The surface this nanobody covered had two parts: an exposed strand near the target's N-terminus and, beside it, a helix with a largely hydrophobic outer face. The target was a RelE/StbE family mRNA interferase toxin from a type II toxin-antitoxin system of Candidatus Uhrbacteria. Every structure and binding effect here was computed, so each is a plausible guess and none is a measurement.

Target sequence: MDIVYQPMFLRRLKALTPTVQATVIAKVLLFADLKNHQTLGVHKLHGRLKDRYGFSVTPSIRIVFCYTTTKPREAHLLTVGPHDVYDT

Starting nanobody: QVQLVESGGGLVQAGGSLRLSCAASGYTNSIEIIGWFRQAPGKEREGVAAMYWDDDRPLYADSVKGRFTISRDKGKNTVYLQMDSLKPEDTATYYCAALIRKSKTKSRAQWGQGTQVTVSS

Folding the sequences together gives this model.
Amino acid sequence: MDIVYQPMFLRRLKALTPTVQATVIAKVLLFADLKNHQTLGVHKLHGRLKDRYGFSVTPSIRIVFCYTTTKPREAHLLTVGPHDVYDT
Amino acid sequence: QVQLVESGGGLVQAGGSLRLSCAASGYTNSIEIIGWFRQAPGKEREGVAAMYWDDDRPLYADSVKGRFTISRDKGKNTVYLQMDSLKPEDTATYYCAALIRKSKTKSRAQWGQGTQVTVSS
Repeated sequence: MDIVYQPMFLRRLKALTPTVQATVIAKVLLFADLKNHQTLGVHKLHGRLKDRYGFSVTPSIRIVFCYTTTKPREAHLLTVGPHDVYDT
Repeated sequence: QVQLVESGGGLVQAGGSLRLSCAASGYTNSIEIIGWFRQAPGKEREGVAAMYWDDDRPLYADSVKGRFTISRDKGKNTVYLQMDSLKPEDTATYYCAALIRKSKTKSRAQWGQGTQVTVSS
């Protein structure tokens, strides 16, 4: 599955410490294979983030993304960061 | 397209060493990051070590820091995992994986088939 990085995702990724960046990168590699989505704890978000999905990278850091309707299906990584990424 | 082939797995006694190799072929200039993952039976696949393709900067999981070393031979497009001071809990199938750039903002993962590492006590 192709991964598309939104500008906010890249900016926030670069602001993380090197150790956290390594963890995010490892999780993105796993995430790019749909077979790993249940293991990663990929789940649908609710409320103002409906049609969005998320999963945790560390207990304090998470990724927000959406799927496309295109063929082949893609995932757009929207943002990464602490719990309040759901407020943006 | 990029192909990844792992080798160097085997059986080793605790305290021993192994060196894994990942041969990358095809359009390897598209690699952004390449690394090693492992999966033990009944457990989830986890990241072990990775490096950025353009500057060889290494990244390690805490569980392997000081014991494992990732390195690269640019002339052969081969990435190595030197595994020292092996423990029975290091027993797993080890996978090479790369994040492949398709455009400035688009990438996909490519996985190898895996090589078995078994550490006996």

Residues are numbered sequentially along each chain, without an antibody numbering scheme. At the start, the binder's CDR3 ran along the target strand, with Thr105 and Ser107 making backbone hydrogen bonds to target Tyr5 and Ile3, respectively. Binder Phe37, Ala97, Leu99 and Trp111 gathered around Leu29 on the target helix. Each round mutated the incumbent, the best design so far, and was judged against it.

Round 1 tried Arg108Leu in CDR3, and the predicted effect was negative. Both side chains only grazed target Met1 and Asp2, although binder Lys106 gained packing against target Glu74. Removing a positive charge near the acidic Asp2 may have been the cost. The starting design remained the incumbent.

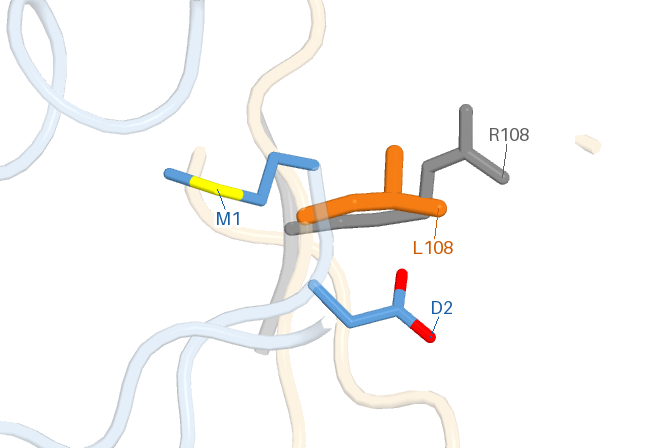
Arg108Leu beside target Met1 and Asp2, with the old side chain in gray, the new one in orange and target residues in blue. The close-ups each come from a single predicted structure, whose polar contacts are dashed; the discussion ignores those that don't recur across predictions.

Ala109Glu, one position along CDR3, had an essentially neutral predicted effect in round 2. The alanine had brushed target Leu29 and Ala32, and the longer glutamate settled against Ala32. Meanwhile, binder Trp111 lost its packing with target Leu30, so gain and loss may have cancelled. Alanine stayed.

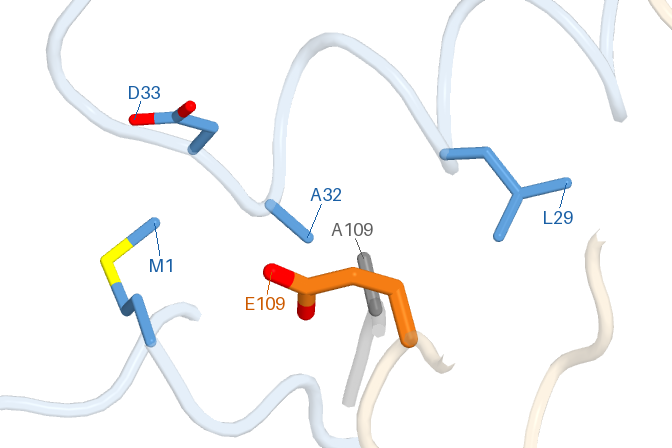
Ala109Glu with target Met1, Leu29, Ala32 and Asp33.

In round 3 the mutation was Ser107Val in CDR3, and its predicted effect was positive. Valine preserved the serine's backbone hydrogen bond to target Ile3 and its contact with target Tyr5, and it added packing against Ile3. A small, beta-branched hydrophobic residue favors strand geometry, so it probably suited both the backbone pairing and its nonpolar neighbors. This design became the incumbent.

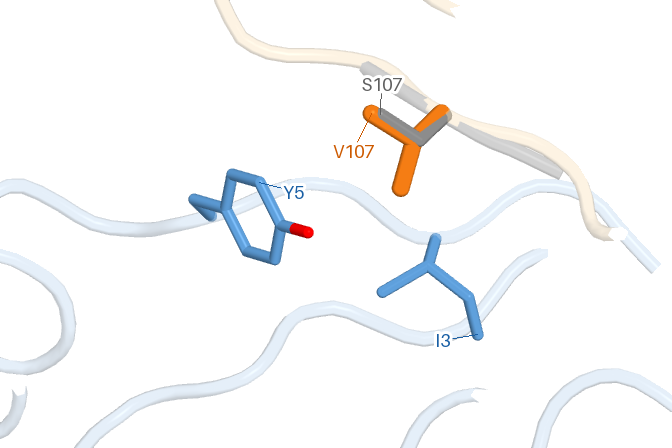
Ser107Val with target Ile3 and Tyr5.

Round 4 brought Arg108Gly in CDR3, with a negative predicted effect. In the new incumbent, the arginine formed a salt bridge with target Asp2. Glycine hardly reached that residue, and binder Trp111 also slipped away from target Leu30. The lost charge pair was a likely cause, perhaps compounded by a more flexible backbone. The mutation was dropped.

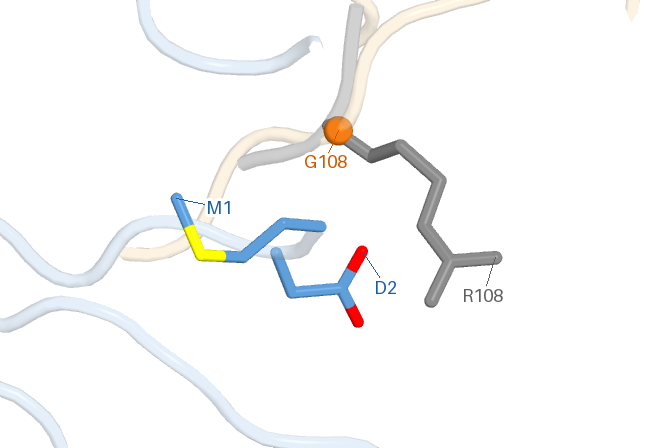
Arg108Gly near target Met1 and Asp2.

The predicted effect of Arg57Glu, made in CDR2 in round 5, was about neutral. The arginine had sat close to target Lys14, placing like charges together, while the glutamate had no lasting contact with the target. Reversing the charge removed a possible repulsion but created no salt bridge, which suggests that the repulsion had cost little. The incumbent stood.

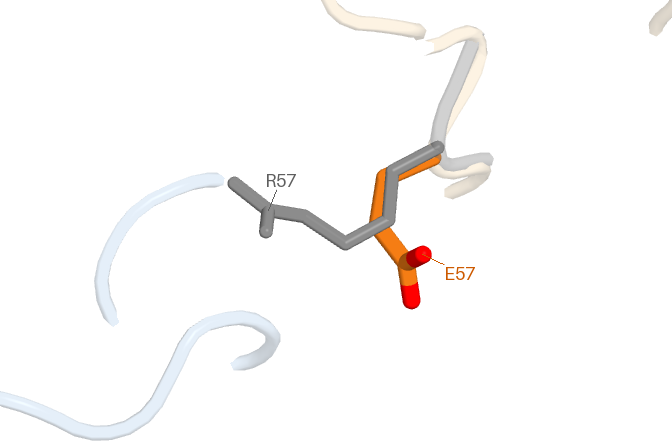
Arg57Glu, with the old binder laid onto the new pose and no target residue near enough to draw.

Round 6 combined Lys102Arg and Lys106Leu in CDR3, and the predicted effect was negative. Arginine at 102 retained the salt bridge to target Asp2 but lost the lysine's packing there. Leucine at 106 still lay against Asp2, yet gave up the contact with target Val4 and the salt bridge to target Glu74. Lysine offers both a hydrocarbon stem and a charged tip, and leucine could imitate only the stem. That may explain the result, though neither mutation was tested alone. Both were discarded.

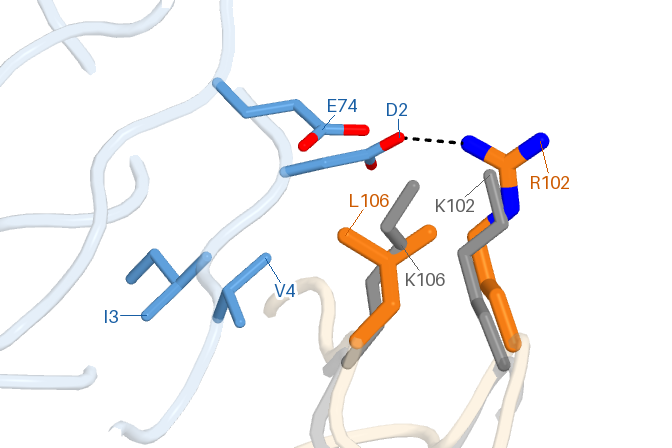
Lys102Arg and Lys106Leu with target Asp2, Ile3, Val4 and Glu74.

For Val107Ile and Ala109Leu, the CDR3 pair in round 7, the predicted effect was strongly negative. Leucine pressed against target Leu29, which alanine had only skimmed. Isoleucine stayed on target Tyr5 but lost both the packing and the backbone hydrogen bond with target Ile3.

The changes spread further. Binder Glu44 and Arg45 lost their packing with target Thr39 and Leu30, respectively, and binder Lys102 lost its salt bridge to target Asp2, while binder Tyr52 gained contact with target Lys14. The added bulk seems to have shifted the whole nanobody, but the blame could not be assigned to either mutation. Neither was kept.

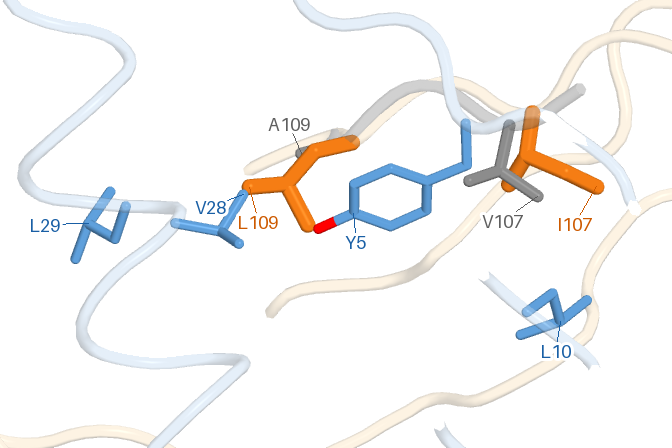
Val107Ile and Ala109Leu with target Tyr5, Leu10, Val28 and Leu29, the old binder laid onto the new pose.

Round 8 tested Lys106Tyr in CDR3, and the predicted effect came out negative. Tyrosine lay against target Val4 and Glu74, but the salt bridge to Glu74 and the packing with target Asp2 were gone. As with the earlier leucine, an uncharged side chain appeared to be a poor substitute between these acidic residues. Lysine was retained.

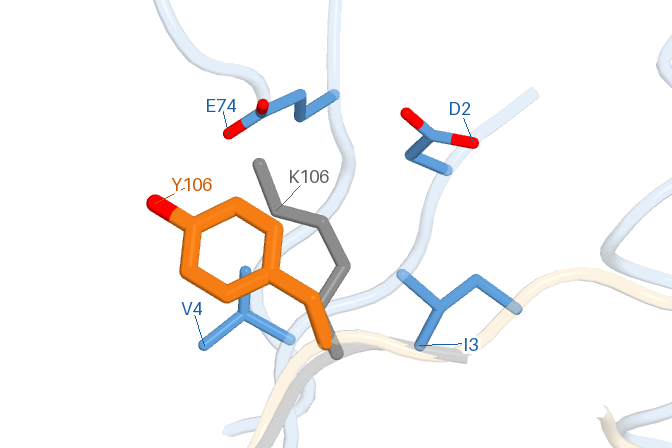
Lys106Tyr with target Asp2, Ile3, Val4 and Glu74.

Leu99Ile in CDR3 followed in round 9, with next to no predicted effect. Both isomers rested against target Leu29, so this hydrophobic contact apparently tolerated a change in branching. The incumbent kept its leucine.

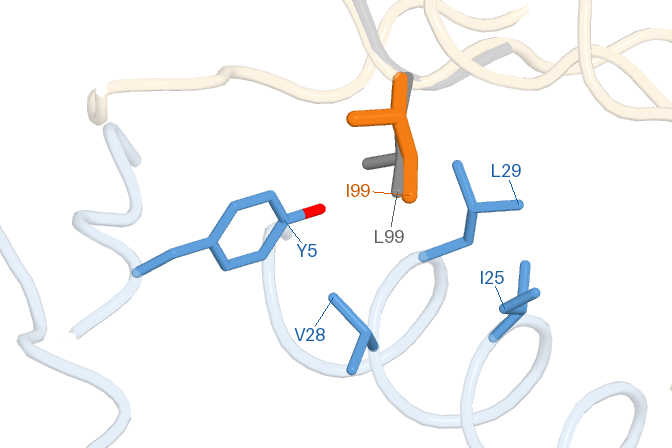
Leu99Ile with target Tyr5, Ile25, Val28 and Leu29.

Round 10 paired Ala98Tyr with Val107Thr in CDR3, and the predicted effect was sharply negative. Despite its size, tyrosine made no more than the alanine's glancing contact with target Leu29. Threonine held the backbone bond to target Ile3 and the contact with target Tyr5, but lost valine's packing against Ile3, as might be expected of a more polar residue of similar shape. Nearby, binder Thr105 lost its backbone bond to target Tyr5, and binder Lys106 traded packing with target Val4 for packing with Glu74. The strand pairing seemed to have frayed through one mutation or both, and the pair was rejected.

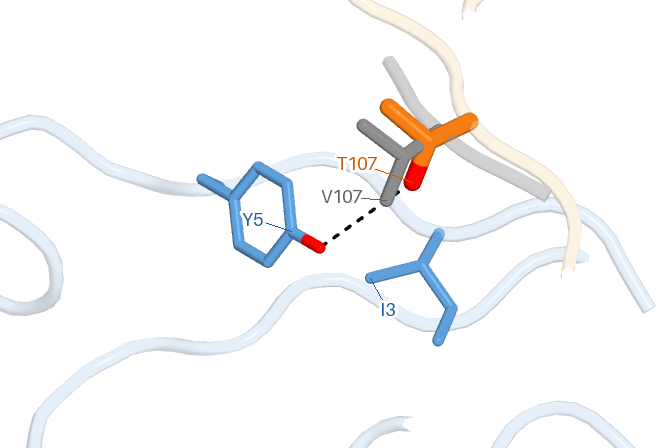
Val107Thr with target Ile3 and Tyr5.

In round 11, Ala98Phe alone gave a negative predicted effect. This CDR3 position again stayed at the fringe of target Leu29, while binder Arg108 gained packing against target Asp2. Those contacts did not explain the decline. An aromatic ring here may have crowded the nanobody's own structure, which would also fit the tyrosine result. Alanine remained.

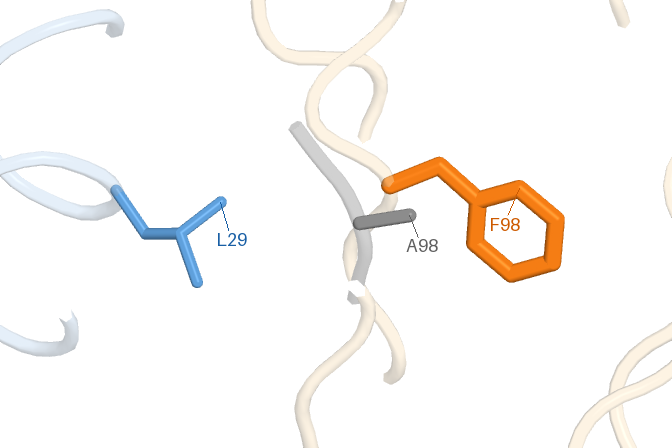
Ala98Phe beside target Leu29.

Asp55Thr and Arg57Glu went into CDR2 together in round 12, and their predicted effect was roughly neutral. Position 55 had no consistent target contact with either side chain. Glutamate at 57 once more removed the like charge near target Lys14 without finding a partner. Neither mutation was carried forward.

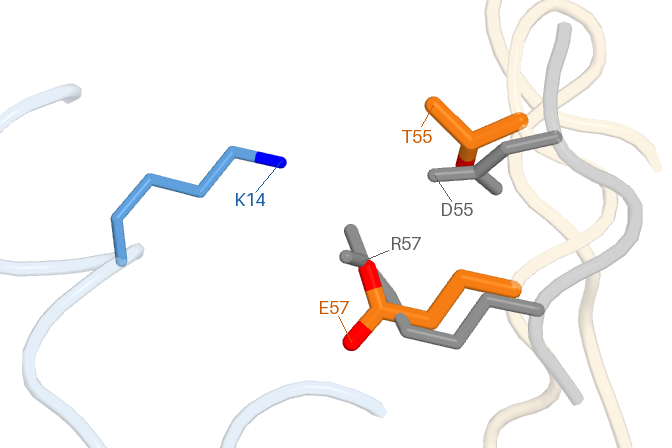
Asp55Thr and Arg57Glu with target Lys14.

Round 13 made Arg108Gln in CDR3, for a negative predicted effect. Glutamine is long and polar but uncharged, and the salt bridge to target Asp2 dwindled to a faint touch. Leucine, glycine and glutamine had all fallen short, pointing to positive charge as the likely missing ingredient. Arginine stayed.

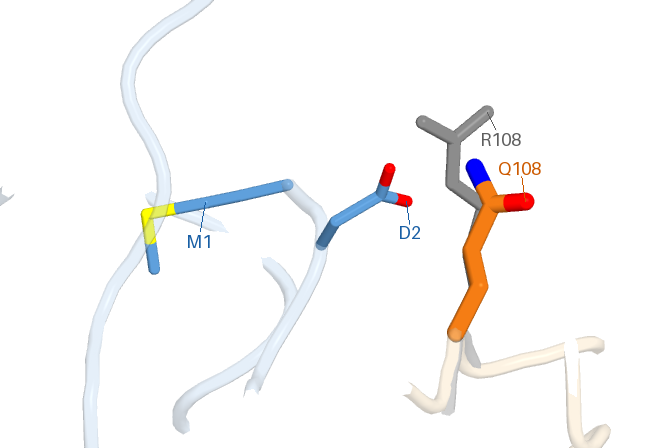
Arg108Gln with target Met1 and Asp2.

With Ala97Ile at the base of CDR3, in round 14, the predicted effect was strongly negative. Alanine made only light contact with target Leu29 in the incumbent, and isoleucine packed against it, so the contacts alone did not account for the loss. Possibly the branched side chain was too large for a spot already surrounded by other binder residues. The incumbent was unchanged.

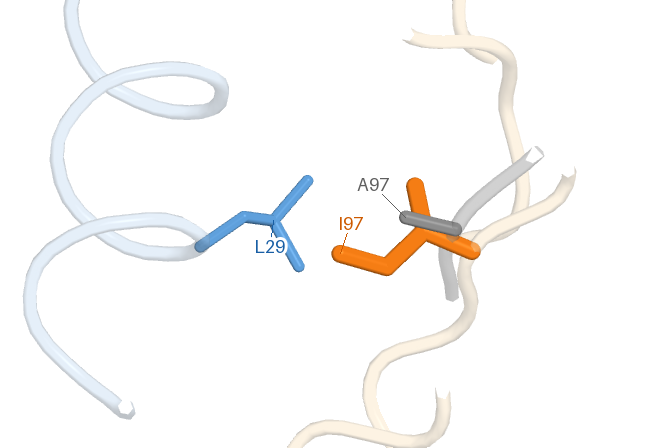
Ala97Ile beside target Leu29.

Round 15 introduced Thr105Arg in CDR3, and the predicted effect was positive. Threonine had contributed just a backbone hydrogen bond to target Tyr5. Arginine kept it, added a further hydrogen bond to the Tyr5 backbone, and lay against target Tyr5, Pro7 and Leu10. Its long stem and polar tip probably let it use surface that threonine could not reach. Arg105 joined Val107 in the incumbent.

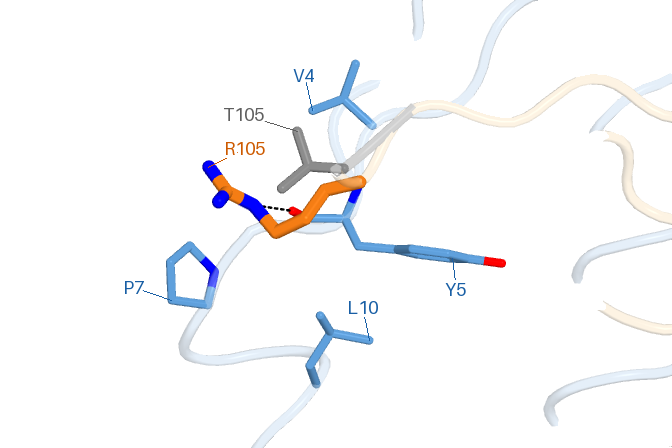
Thr105Arg with target Val4, Tyr5, Pro7 and Leu10.

Lys102Leu in CDR3 had a neutral predicted effect in round 16. In this incumbent the lysine only brushed target Asp2, and leucine packed against it. With no salt bridge to lose in that model, the charge apparently mattered less here than at binder positions 106 and 108. Lysine was left in place.

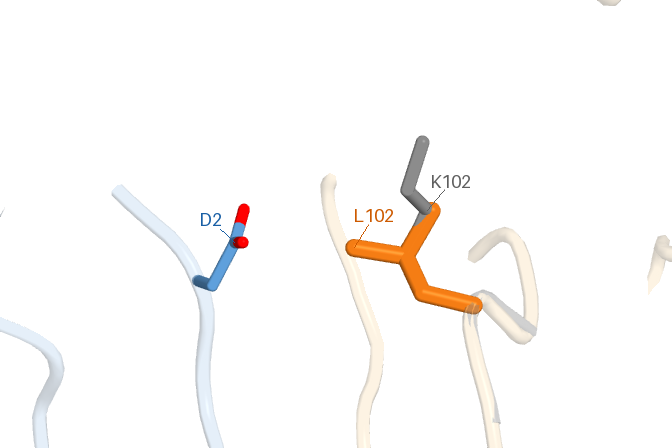
Lys102Leu beside target Asp2.

Round 17 combined Glu32Trp in CDR1 with Ala50Leu in CDR2, and the predicted effect was positive. The glutamate had scarcely met target Tyr5, whereas tryptophan covered both Tyr5 and Leu10. The alanine had made no stable contact, whereas leucine reached Ala22, Ile25 and Ala26 on the target helix. Both mutations plausibly buried more nonpolar surface, though their separate contributions were unknown.

Their neighbors adjusted as well. Binder Tyr52 gained packing with target Lys14 and a hydrogen bond to target Gln21, and binder Arg57 again came near the like charge of Lys14. Binder Arg105 ceded its packing with target Leu10, and binder Val107 its packing with target Tyr5. Both mutations were kept.

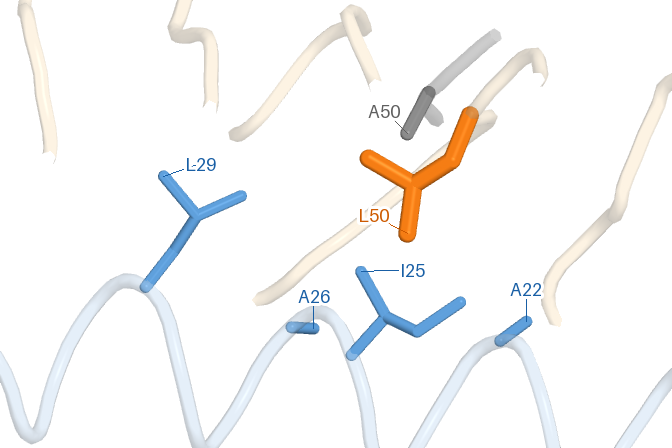
Ala50Leu with target Ala22, Ile25, Ala26 and Leu29.

That design, carrying Glu32Trp, Ala50Leu, Thr105Arg and Ser107Val, was the best overall. Relative to the start, the predicted effect was strongly positive, and the interface was modelled with confidence.

Final nanobody: QVQLVESGGGLVQAGGSLRLSCAASGYTNSIWIIGWFRQAPGKEREGVALMYWDDDRPLYADSVKGRFTISRDKGKNTVYLQMDSLKPEDTATYYCAALIRKSKRKVRAQWGQGTQVTVSS

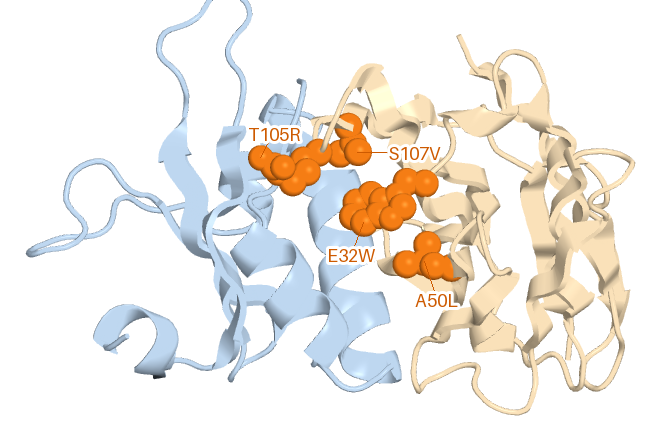
The final complex, with the target in pale blue, the binder in pale orange and the side chains that differ from the start as orange spheres.

Along the target strand, the predictions favored a CDR3 that kept its backbone paired with target Ile3 and Tyr5, with a compact hydrophobic valine at 107 and a long-reaching arginine at 105. They also favored positive charge at binder 106 and 108, facing target Glu74 and Asp2. Elsewhere they favored larger hydrophobic residues where there seemed to be room, namely the combination of binder Trp32 over target Tyr5 and Leu10 with binder Leu50 against the helix.

Around target Leu29, binder Phe37, Leu99 and Trp111 already supplied hydrophobic cover, and designs with added hydrophobic bulk at 97, 98 or 109 fared worse, though 109 was tested that way only in a pair. Changing the charge at binder 55 and 57 made little difference. On these predictions, the things to avoid were crowding the base of CDR3, neutralizing 106 or 108, and disturbing the backbone pairing with the target strand.